Q: What surface does the starting minibinder cover? Its target is the NAD-binding domain of a D-isomer specific 2-hydroxyacid dehydrogenase family protein from Hyphomicrobiales.

Target sequence: MTLGLLLATVREIPQADRYLRAGKWEAAPFPLGATLRDRSIGIVGMGRIGRAIGRRIEAFGRPVAYHSRRPAADCPYRHYPDLVALARDVDTLILILPGGPETKGLVGREVLAALGPEGILINVARGSVVDEPALVDALVNRTIRAAGLDVFADEPHVPEALMGLDNVVLLPHVGSATHHTRGAMGQLVVDNVKSWFAGTGPVTPVAETPASR

Starting binder sequence: MLLDSALVQVGPYVYMSMELWREDEPDGNTIATVFVYDVYTEEVWVDVDFIERPDGTIEMEGYYVDEAVEELLEFFNDPRVQRKALRGFANR

Predicted starting complex, target first:
């Protein structure tokens, strides 16, 4: 999901689809958008998902840096303990961190201003991580270039100002809305998690756990 | 400061990643993170933090629990489970 939303936002894929379907392409070419080829990527939150995303972005040949309050063990990317400093040094921020009091509003006006007018924000983590009024202002005023959002502060409510913007890709929390009622698989995961905390290990042990890179 | 970590396969492509952190401040919290995810699809199934404050109080914060594993929400709200995570992942 994260890489898909990043590419959709950078390349303006939903906007281009709407442009063609509205019959506008016959009258004028679709305006050129950004390309991932020229972007520098900051990941906010370097857990297992953040590392996996970093490896995929690195495969596109793009530099990766990250912010977390603590340096990530065995992480090859440059660590920024100061999020504003990371935002200043990159043009794309991807938010992959849990919500909570210490992350509430972490991405506010100062971070968005530091990201700058060519900045792209991708939020697939929690809506509460972003100061949503500040984000709306930044998108309306082009303080940042664009955003790709799969989460919102007060779901399923989406601020009306976002609904009319051409520089934002909005998804209805697809990461959770893809119904994963996978019967046996979901129950297997539940049973293995519970068994681990009970001290008996997974109920159905699987093949060797892959090491994170 | 990372105090402990564990990675456990809990399904075909589904892993439970756990980390235990101590905040660097003199009165820093202890934080246990439990993150269950599919490495192939990048889907998050569980994303919870257990935060132990210096006075010993514990809160579950930043939670996300997928419908497919909804039963785990109540499980992670059990203080015995929370304290177990906050003691570290020795013998894993």
């Amino acid at each position: 999901m994260t890489l898909g939303l990043l590419l959709a936002t950078v390349r303006e894929i939903p906007q281009a689809d709407r442009y063609l379907r509205a019959g506008k392409w016959e009258a004028a070419p679709f305006p050129l958008g950004a390309t991932l080829r020229d972007r520098s990527i900051g990941i906010v939150g370097m857990g297992r998902i953040g590392r996996a995303i970093g490896r995929r972005i690195e495969a596109f040949g793009r530099p990766v840096a990250y912010h977390s309050r603590r340096p990530a063990a065995d992480c090859p990317y440059r660590h920024y303990p100061d999020l504003v400093a990371l935002a200043r040094d990159v043009d794309t921020l991807i938010l992959i961190l849990p919500g909570g009091p210490e992350t509430k509003g972490l991405v506010g006006r100062e971070v968005l201003a530091a990201l700058g007018p060519e900045g792209i924000l991708i939020n697939v983590a929690r809506g509460s991580v972003v100061d949503e009024p500040a984000l709306v202002d930044a998108l309306v005023n082009r303080t940042i270039r664009a955003a790709g959002l799969d989460v919102f502060a007060d779901e399923p409510h989406v601020p009306e100002a976002l609904m009319g913007l051409d520089n934002v890709v909005l998804l209805p929390h697809v990461g959770s809305a893809t119904h994963h009622t996978r019967g046996a698989m979901g129950q297997l995961v539940v049973d293995n998690v519970k068994s681990w905390f009970a001290g008996t290990g997974p109920v159905t042990p699987v093949a060797e756990t892959p090491a994170s890179r | 400061m990372l105090l402990d970590s564990a990675l456990v396969q809990v399904g075909p492509y589904v892993y439970m990643s756990m980390e235990l952190w101590r905040e660097d401040e003199p009165d820093g919290n202890t934080i246990a993170t439990v993150f269950v995810y599919d490495v192939y699809t990048e889907e998050v199934w569980v994303d919870v933090d257990f935060i132990e404050r210096p006075d010993g109080t514990i809160e579950m914060e930043g939670y996300y629990v997928d419908e497919a594993v909804e039963e785990l929400l109540e499980f992670f709200n059990d203080p015995r489970v929370q304290r177990k995570a906050l003691r570290g992942f020795a013998n894993r």

A: It mainly covers one face of a target helix, greasy from Met185 to Phe197 and bordered by Arg182 and Lys194, and also reaches the target's Arg48 and Ile49. All structures here are computed, and each swap's effect is inferred from how a prediction rates the interface, not measured.

Q: The first round swaps Met16→Phe, in the binder's second strand. What happens?

A: It comes out ahead in the prediction and becomes the working design. Met16 lay against the target's Val193, Trp196 and Phe197, whereas Phe16 rests on Val189 and the binder shifts. Binder Asp4 gains a hydrogen bond to target Trp196, and binder Leu7 pairs backbones with target Val206, though Val10 loses its bond to target Asn192. The benefit may come from this reseating as much as from the ring itself.

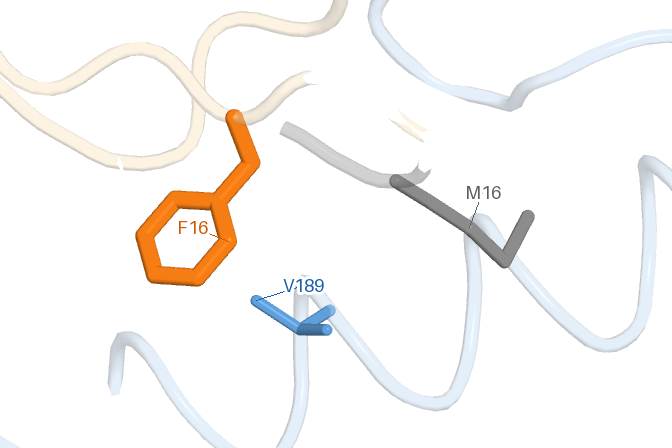
Met16→Phe by target Val189, with the old binder laid onto the new pose; in close-ups the old side chain is gray, the new one orange and target residues blue. Here and below, any dashes link polar atoms that lie close in one sampled model; only those that persist from model to model count as bonds in the text.

Q: What about Asp66→Glu, in a binder loop?

A: The calculation strongly disfavors it against the working design. Asp66 formed salt bridges with the target's Arg126 and Arg182, and the variant cannot be placed reliably. Glutamate keeps the charge, so its extra length may be awkward in this particular arrangement.

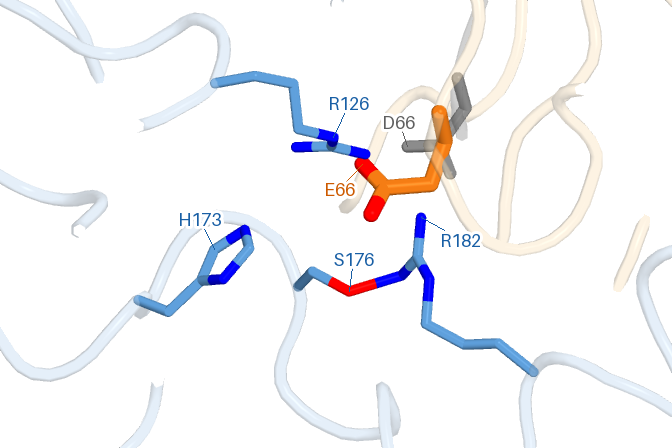
Asp66→Glu near target Arg126, His173, Ser176 and Arg182, with the variant laid onto the earlier pose.

Q: And Tyr37→Trp in strand three, with Tyr63→Leu in strand five?

A: The pair comes out behind, with an uncertain placement. Tyr37 had no lasting target contact, while Tyr63 hydrogen-bonded to the target's Glu102. Leucine cannot make that bond, but neither swap can be singled out.

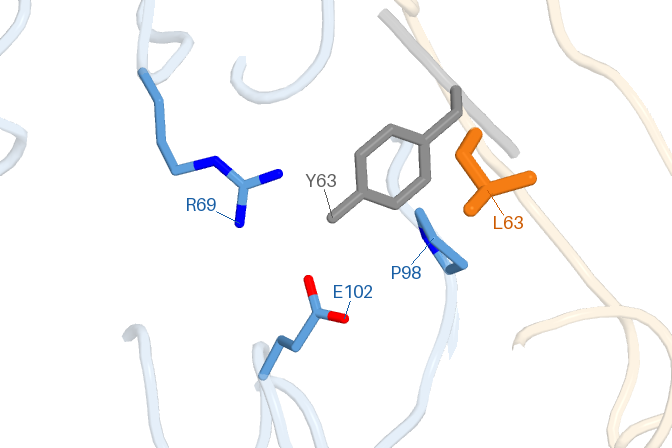
Tyr63→Leu near target Arg69, Pro98 and Glu102, with the variant laid onto the earlier pose.

Q: How does Ala85→Leu fare, in the binder's second helix?

A: It is disfavored. Both side chains touch the target's Phe197, so the added bulk finds no new partner. Binder Phe76 meanwhile leaves target Val193, and contacts with the target's tail at Glu208 and Thr209 disappear. Leucine may crowd a spot that alanine already fills.

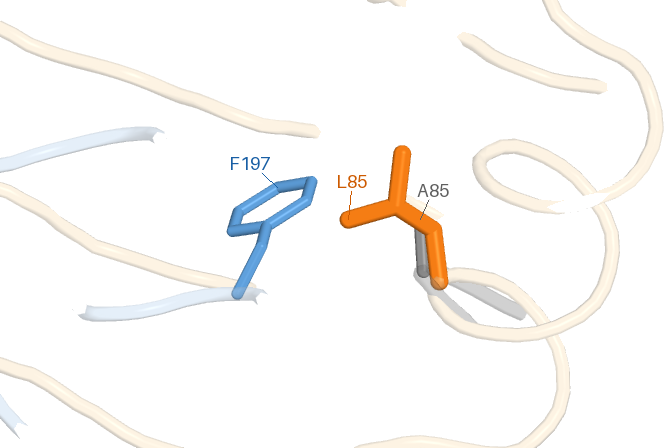
Ala85→Leu beside target Phe197, with the old binder laid onto the new pose.

Q: Next are Phe35→Asp in strand three, Val65→Ala in a loop and Glu70→Asp in helix one. What is the result?

A: The calculation favors the trio, and all three are carried forward. Asp35 lies against the target's Arg48 as Phe35 did, now offering an opposite charge. Ala65 grazes the target's Pro98 to Gly100 and Arg126, where valine had no steady partner, and position 70 stays out of contact. Binder Tyr37 also reaches target Ile49. Charge matching is a plausible contributor, but the credit cannot be divided.

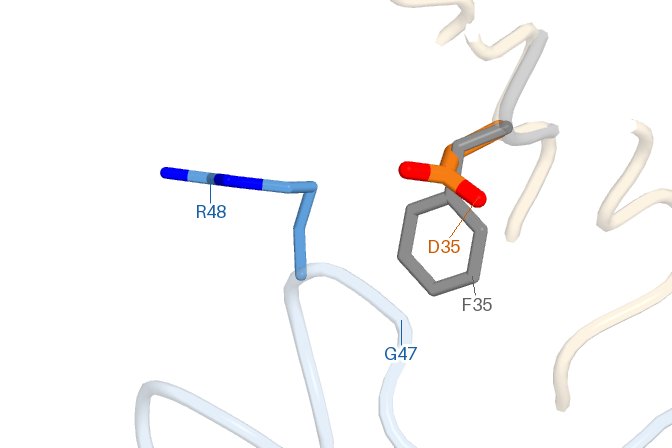
Phe35→Asp by target Gly47 and Arg48, with the old binder laid onto the new pose.

Q: What does Val10→Ile do in the binder's first strand?

A: The prediction stays level, so valine remains. Isoleucine keeps the target's Met185 and Leu188 and adds Val189, while two contacts elsewhere lapse. This greasy patch seems to accept either branched side chain.

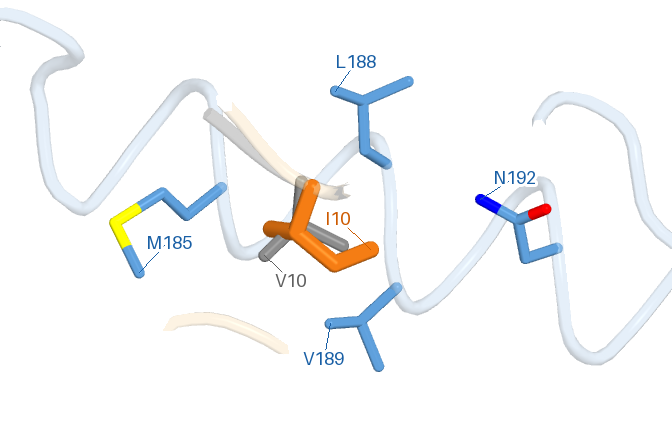
Val10→Ile among target Met185, Leu188, Val189 and Asn192.

Q: Suppose three acids go: Glu42→Thr in a loop, Asp47→Thr in strand four and Glu61→Tyr in strand five?

A: That design falls behind the working design. Glu42 hydrogen-bonded to the target's Thr2 and Glu61 formed a salt bridge with its Arg70, and neither replacement holds a contact. Position 47 moves from target Pro98 to Ile49 as the binder shifts. Losing several polar links together could explain the setback.

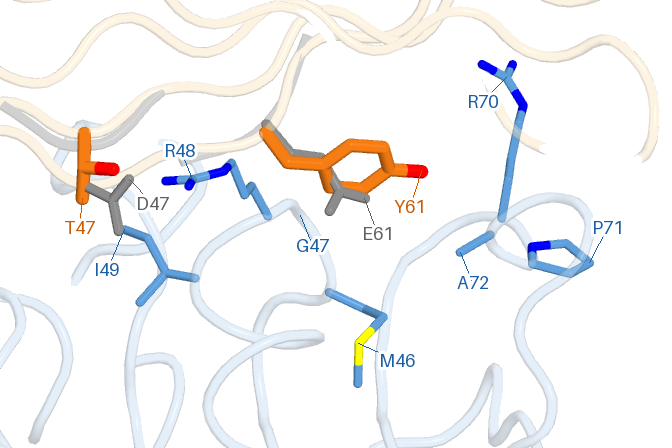
Glu61→Tyr and Asp47→Thr near target Arg48, Ile49 and Arg70, with the old binder laid onto the new pose.

Q: And Trp21→Phe, in strand two?

A: It makes little difference to the calculation and is not kept. Tryptophan lay against the target's Arg48, which the smaller ring only brushes. Binder Glu19 gains a salt bridge to that arginine and Asp35 a bond to its backbone, perhaps compensating.

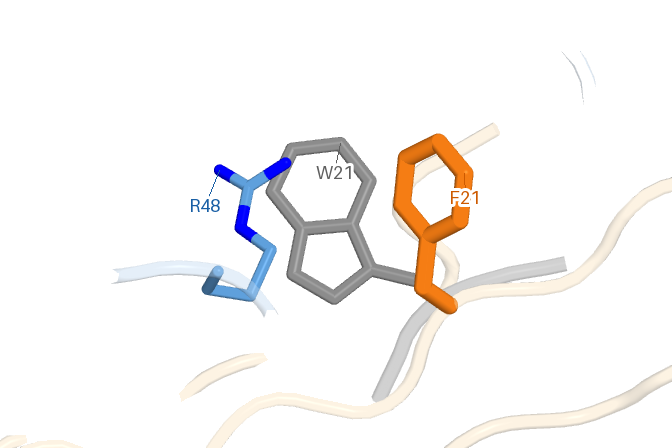
Trp21→Phe beside target Arg48.

Q: What happens with Tyr63→Leu on its own?

A: This time it comes out ahead and joins the working design. Tyr63 by now touched the target's Arg69, Pro98, Glu102 and Thr103, without its earlier hydrogen bond. Leucine keeps Pro98 and Thr103 and adds Leu97, so a compact nonpolar side chain appears to suit this loop. Binder Asp35 also bonds to the backbone of target Arg48. The earlier setback involved a companion swap and a different background.

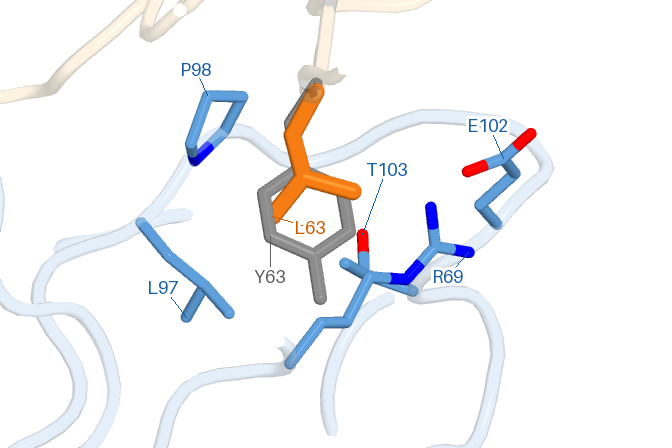
Tyr63→Leu among target Arg69, Leu97, Pro98, Glu102 and Thr103.

Q: How about Val46→Trp, in strand four?

A: It lands far behind in the prediction. Valine just grazed the target's Pro98, and tryptophan finds no steady partner. The binder shifts, losing the hydrogen bonds from Glu42 to target Thr2 and from Asp35 to target Arg48. The large ring probably disturbs how the sheet sits.

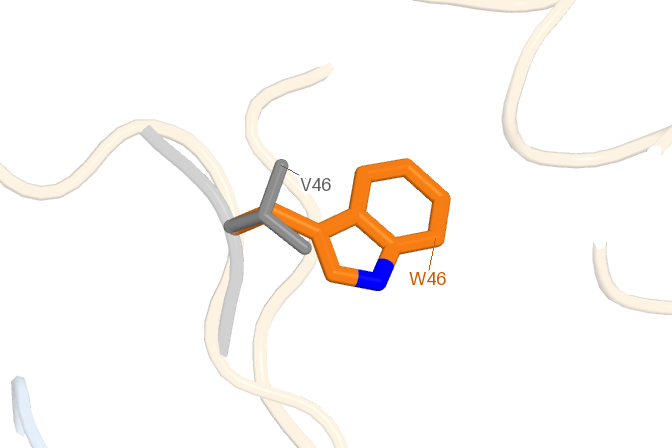
Val46→Trp, with the old binder laid onto the new pose and no target residue near enough to draw.

Q: And Leu72→Met, in helix one?

A: The two designs come out about even, and leucine stays. Methionine keeps the target's Val190 and Val193 but lets go of Lys194. Either hydrophobic side chain seems able to cover those valines.

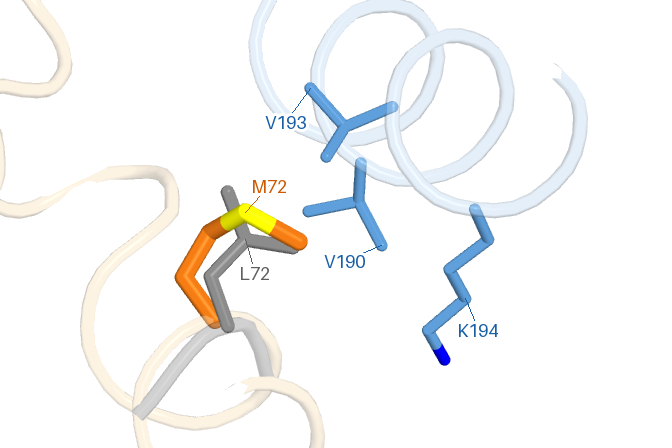
Leu72→Met against target Val190, Val193 and Lys194.

Q: What if Val10→Ile comes with Arg22→Glu in strand two and Val39→Glu in a loop?

A: The set is neither favored nor disfavored, and is left aside. Position 10 keeps the target's Leu188 but trades Met185 and Val189 for Asn192. Position 22 stays out of contact, and Glu39 merely skims target Ile49. The binder shifts, losing the hydrogen bonds from Asp4 and Leu7 while Phe16 gains target Val193 and Trp196. These changes may cancel out.

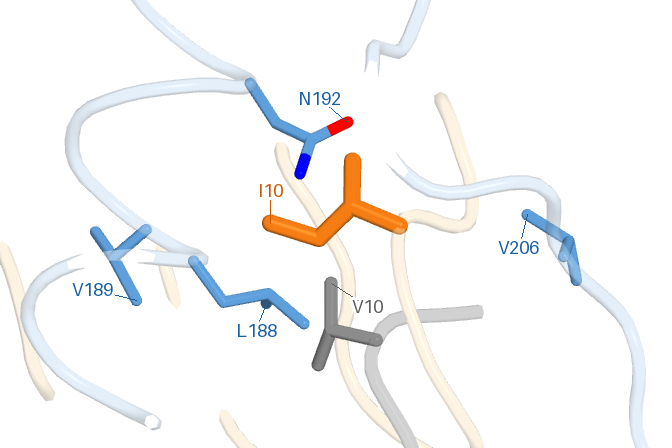
Val10→Ile near target Leu188, Val189, Asn192 and Val206, with the old binder laid onto the new pose.

Q: What of Asp35→Asn, Val46→Ile and Leu63→Ile, all in the binder's sheet?

A: Mild as they look, together they are heavily disfavored. Asn35 still touches the target's Arg48 but lacks the charge and the bond to its backbone. Ile63 keeps target Pro98 and Thr103 but misses Leu97, and Ile46 grazes Pro98 as valine did. Charge at 35 and shape at 63 are both candidate causes, and neither is isolated.

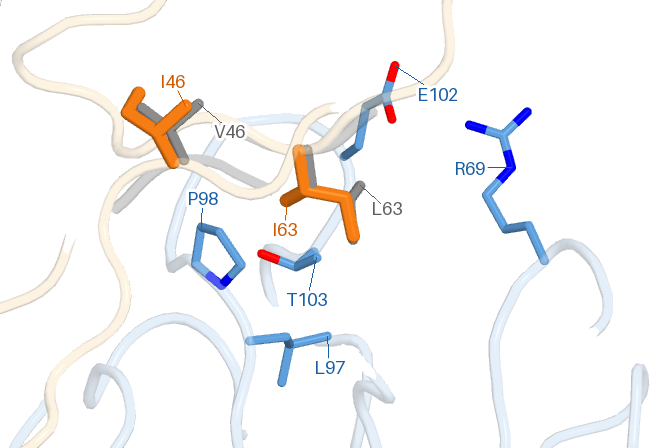
Leu63→Ile and Val46→Ile near target Arg69, Leu97, Pro98, Glu102 and Thr103.

Q: How do Tyr37→Trp and Asp66→Glu fare together?

A: They come out ahead, and both enter the working design. Trp37 keeps the target's Ile49 and adds Arg48, where a broad ring can lie along the arginine. Binder Asp35 exchanges its bond to that arginine's backbone for a salt bridge. Glu66 retains a backbone hydrogen bond with target Gly99 but gives up Gly100 and a salt bridge to Lys104.

Both swaps appeared in earlier losing rounds. Asp66 was no longer bridging target Arg126 and Arg182, which may be why glutamate is now acceptable, but neither swap can claim the gain alone.

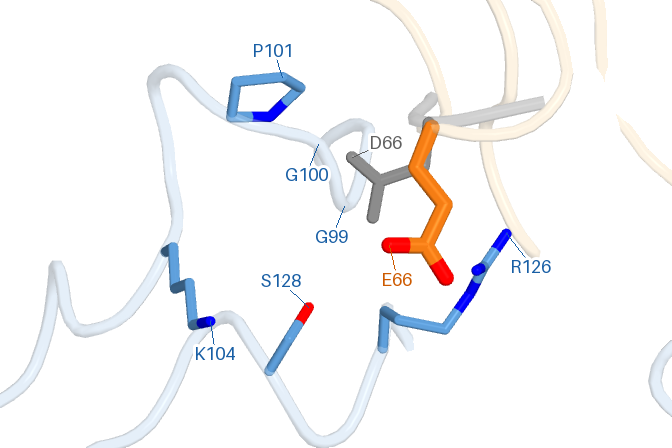
Asp66→Glu near target Gly99, Gly100, Lys104 and Arg126.

Q: And Ser5→Thr in strand one, with Glu61→Phe?

A: The prediction hardly moves, so neither is adopted. Position 5 lightly touches the target's Trp196 either way. Phe61 stays against target Arg70 but forfeits the salt bridge with Arg69, suggesting that this bridge is dispensable here.

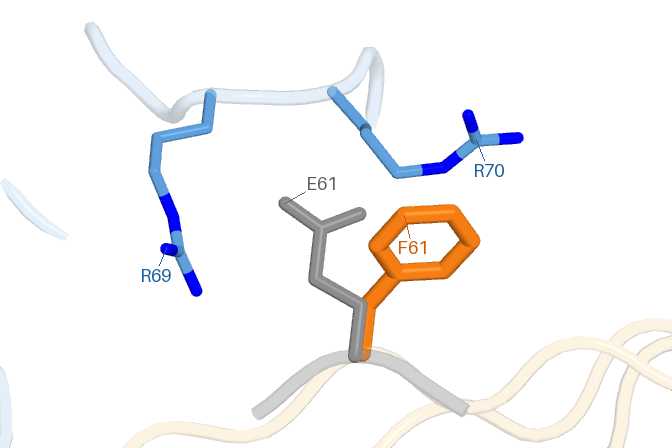
Glu61→Phe beside target Arg69 and Arg70.

Q: What does Val81→Leu do in helix two?

A: It ends up level with the working design, which keeps valine. Leucine makes only glancing contact with the target's Phe197, where valine sat against it, and binder Lys84 slips off that ring too. A new salt bridge from binder Glu23 to target Arg48 may offset this.

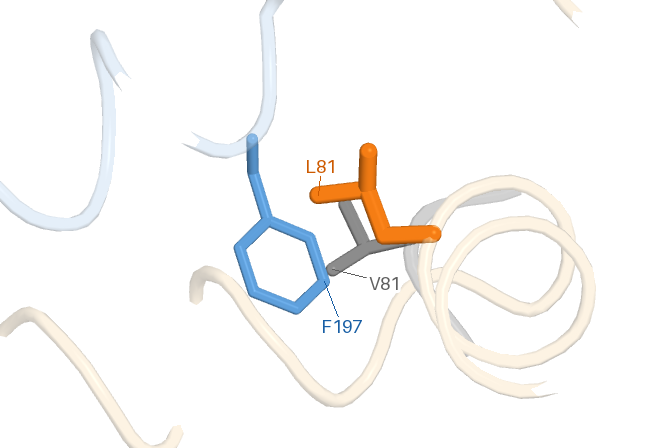
Val81→Leu beside target Phe197.

Q: What about Asp4→Ser in strand one, Glu67→Arg in a loop and Leu72→Met?

A: The calculation disfavors them by a wide margin. Ser4 preserves the hydrogen bond to the target's Trp196, and Met72 trades target Val193 for Val189 as the binder shifts. Glu67 had salt bridges with target Arg126 and Arg182, while Arg67 only brushes residues around Ser176 and Thr181. Reversing the charge beside two arginines is the likeliest cause, especially as Leu72→Met alone was neutral earlier, though this remains an inference.

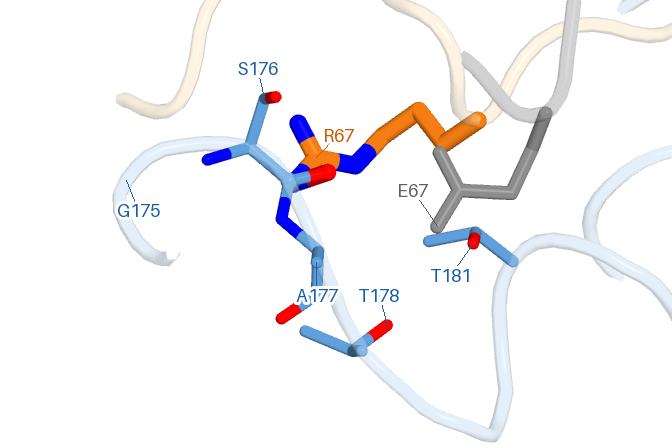
Glu67→Arg near target Gly175, Ser176, Thr178 and Thr181, with the old binder laid onto the new pose.

Q: And Met18→Glu in strand two, Val34→Ile in strand three and Val81→Lys?

A: They come out far behind, with no dependable placement on the target. Met18 nestled among the target's Asn192, Val193, Trp196 and Pro202, while Val34 and Val81 touched Phe197. Putting two charges onto this largely greasy surface is probably costly, though the three effects cannot be separated.

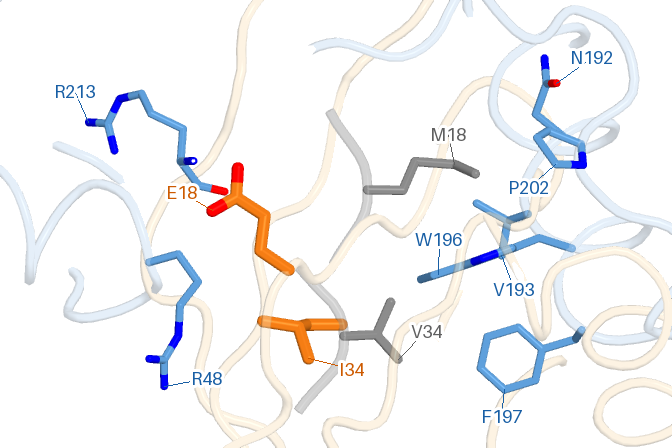
Met18→Glu and Val34→Ile near target Asn192, Val193, Trp196, Phe197 and Pro202, with the variant laid onto the earlier pose.

Q: Which design is best overall?

A: The one carrying Met16→Phe, Phe35→Asp, Tyr37→Trp, Tyr63→Leu, Val65→Ala, Asp66→Glu and Glu70→Asp. It comes out far ahead of the start, and its interface is predicted with confidence.

Final binder sequence: MLLDSALVQVGPYVYFSMELWREDEPDGNTIATVDVWDVYTEEVWVDVDFIERPDGTIEMEGLYAEEAVDELLEFFNDPRVQRKALRGFANR

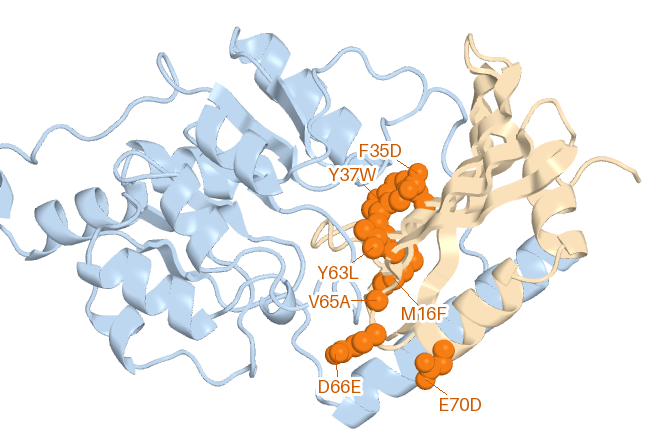
The whole final complex, with the target pale blue, the binder pale orange and side chains that differ from the start as orange spheres.

Q: So what does this target want from a binder?

A: The predictions favor hydrophobic cover along the target helix. Binder Val10, Phe16 and Trp45 meet its Met185 to Val189 stretch, while Met18, Val34, Leu72, Phe75, Phe76, Val81 and Phe89 gather around Val193, Trp196 and Phe197. Positions 10, 72 and 81 tolerate similar nonpolar side chains, and alanine is preferred to leucine at 85. Binder Leu7 and Gln9 add backbone pairing with target Val206 and Thr204.

Beyond the helix, the favored design sets acids against arginines: binder Asp35, alongside Trp37, at target Arg48, and binder Glu43 and Glu67 at target Arg126 and Arg182. Binder Glu42 bonds to target Thr2, and leucine at 63 suits the target's Leu97 and Pro98 loop.

The calculations argue against tryptophan at 46 and, from combined swaps only, against charges at 18 and 81, a positive residue at 67, or stripping several acids at once. They also suggest revisiting a rejected swap once its surroundings have changed.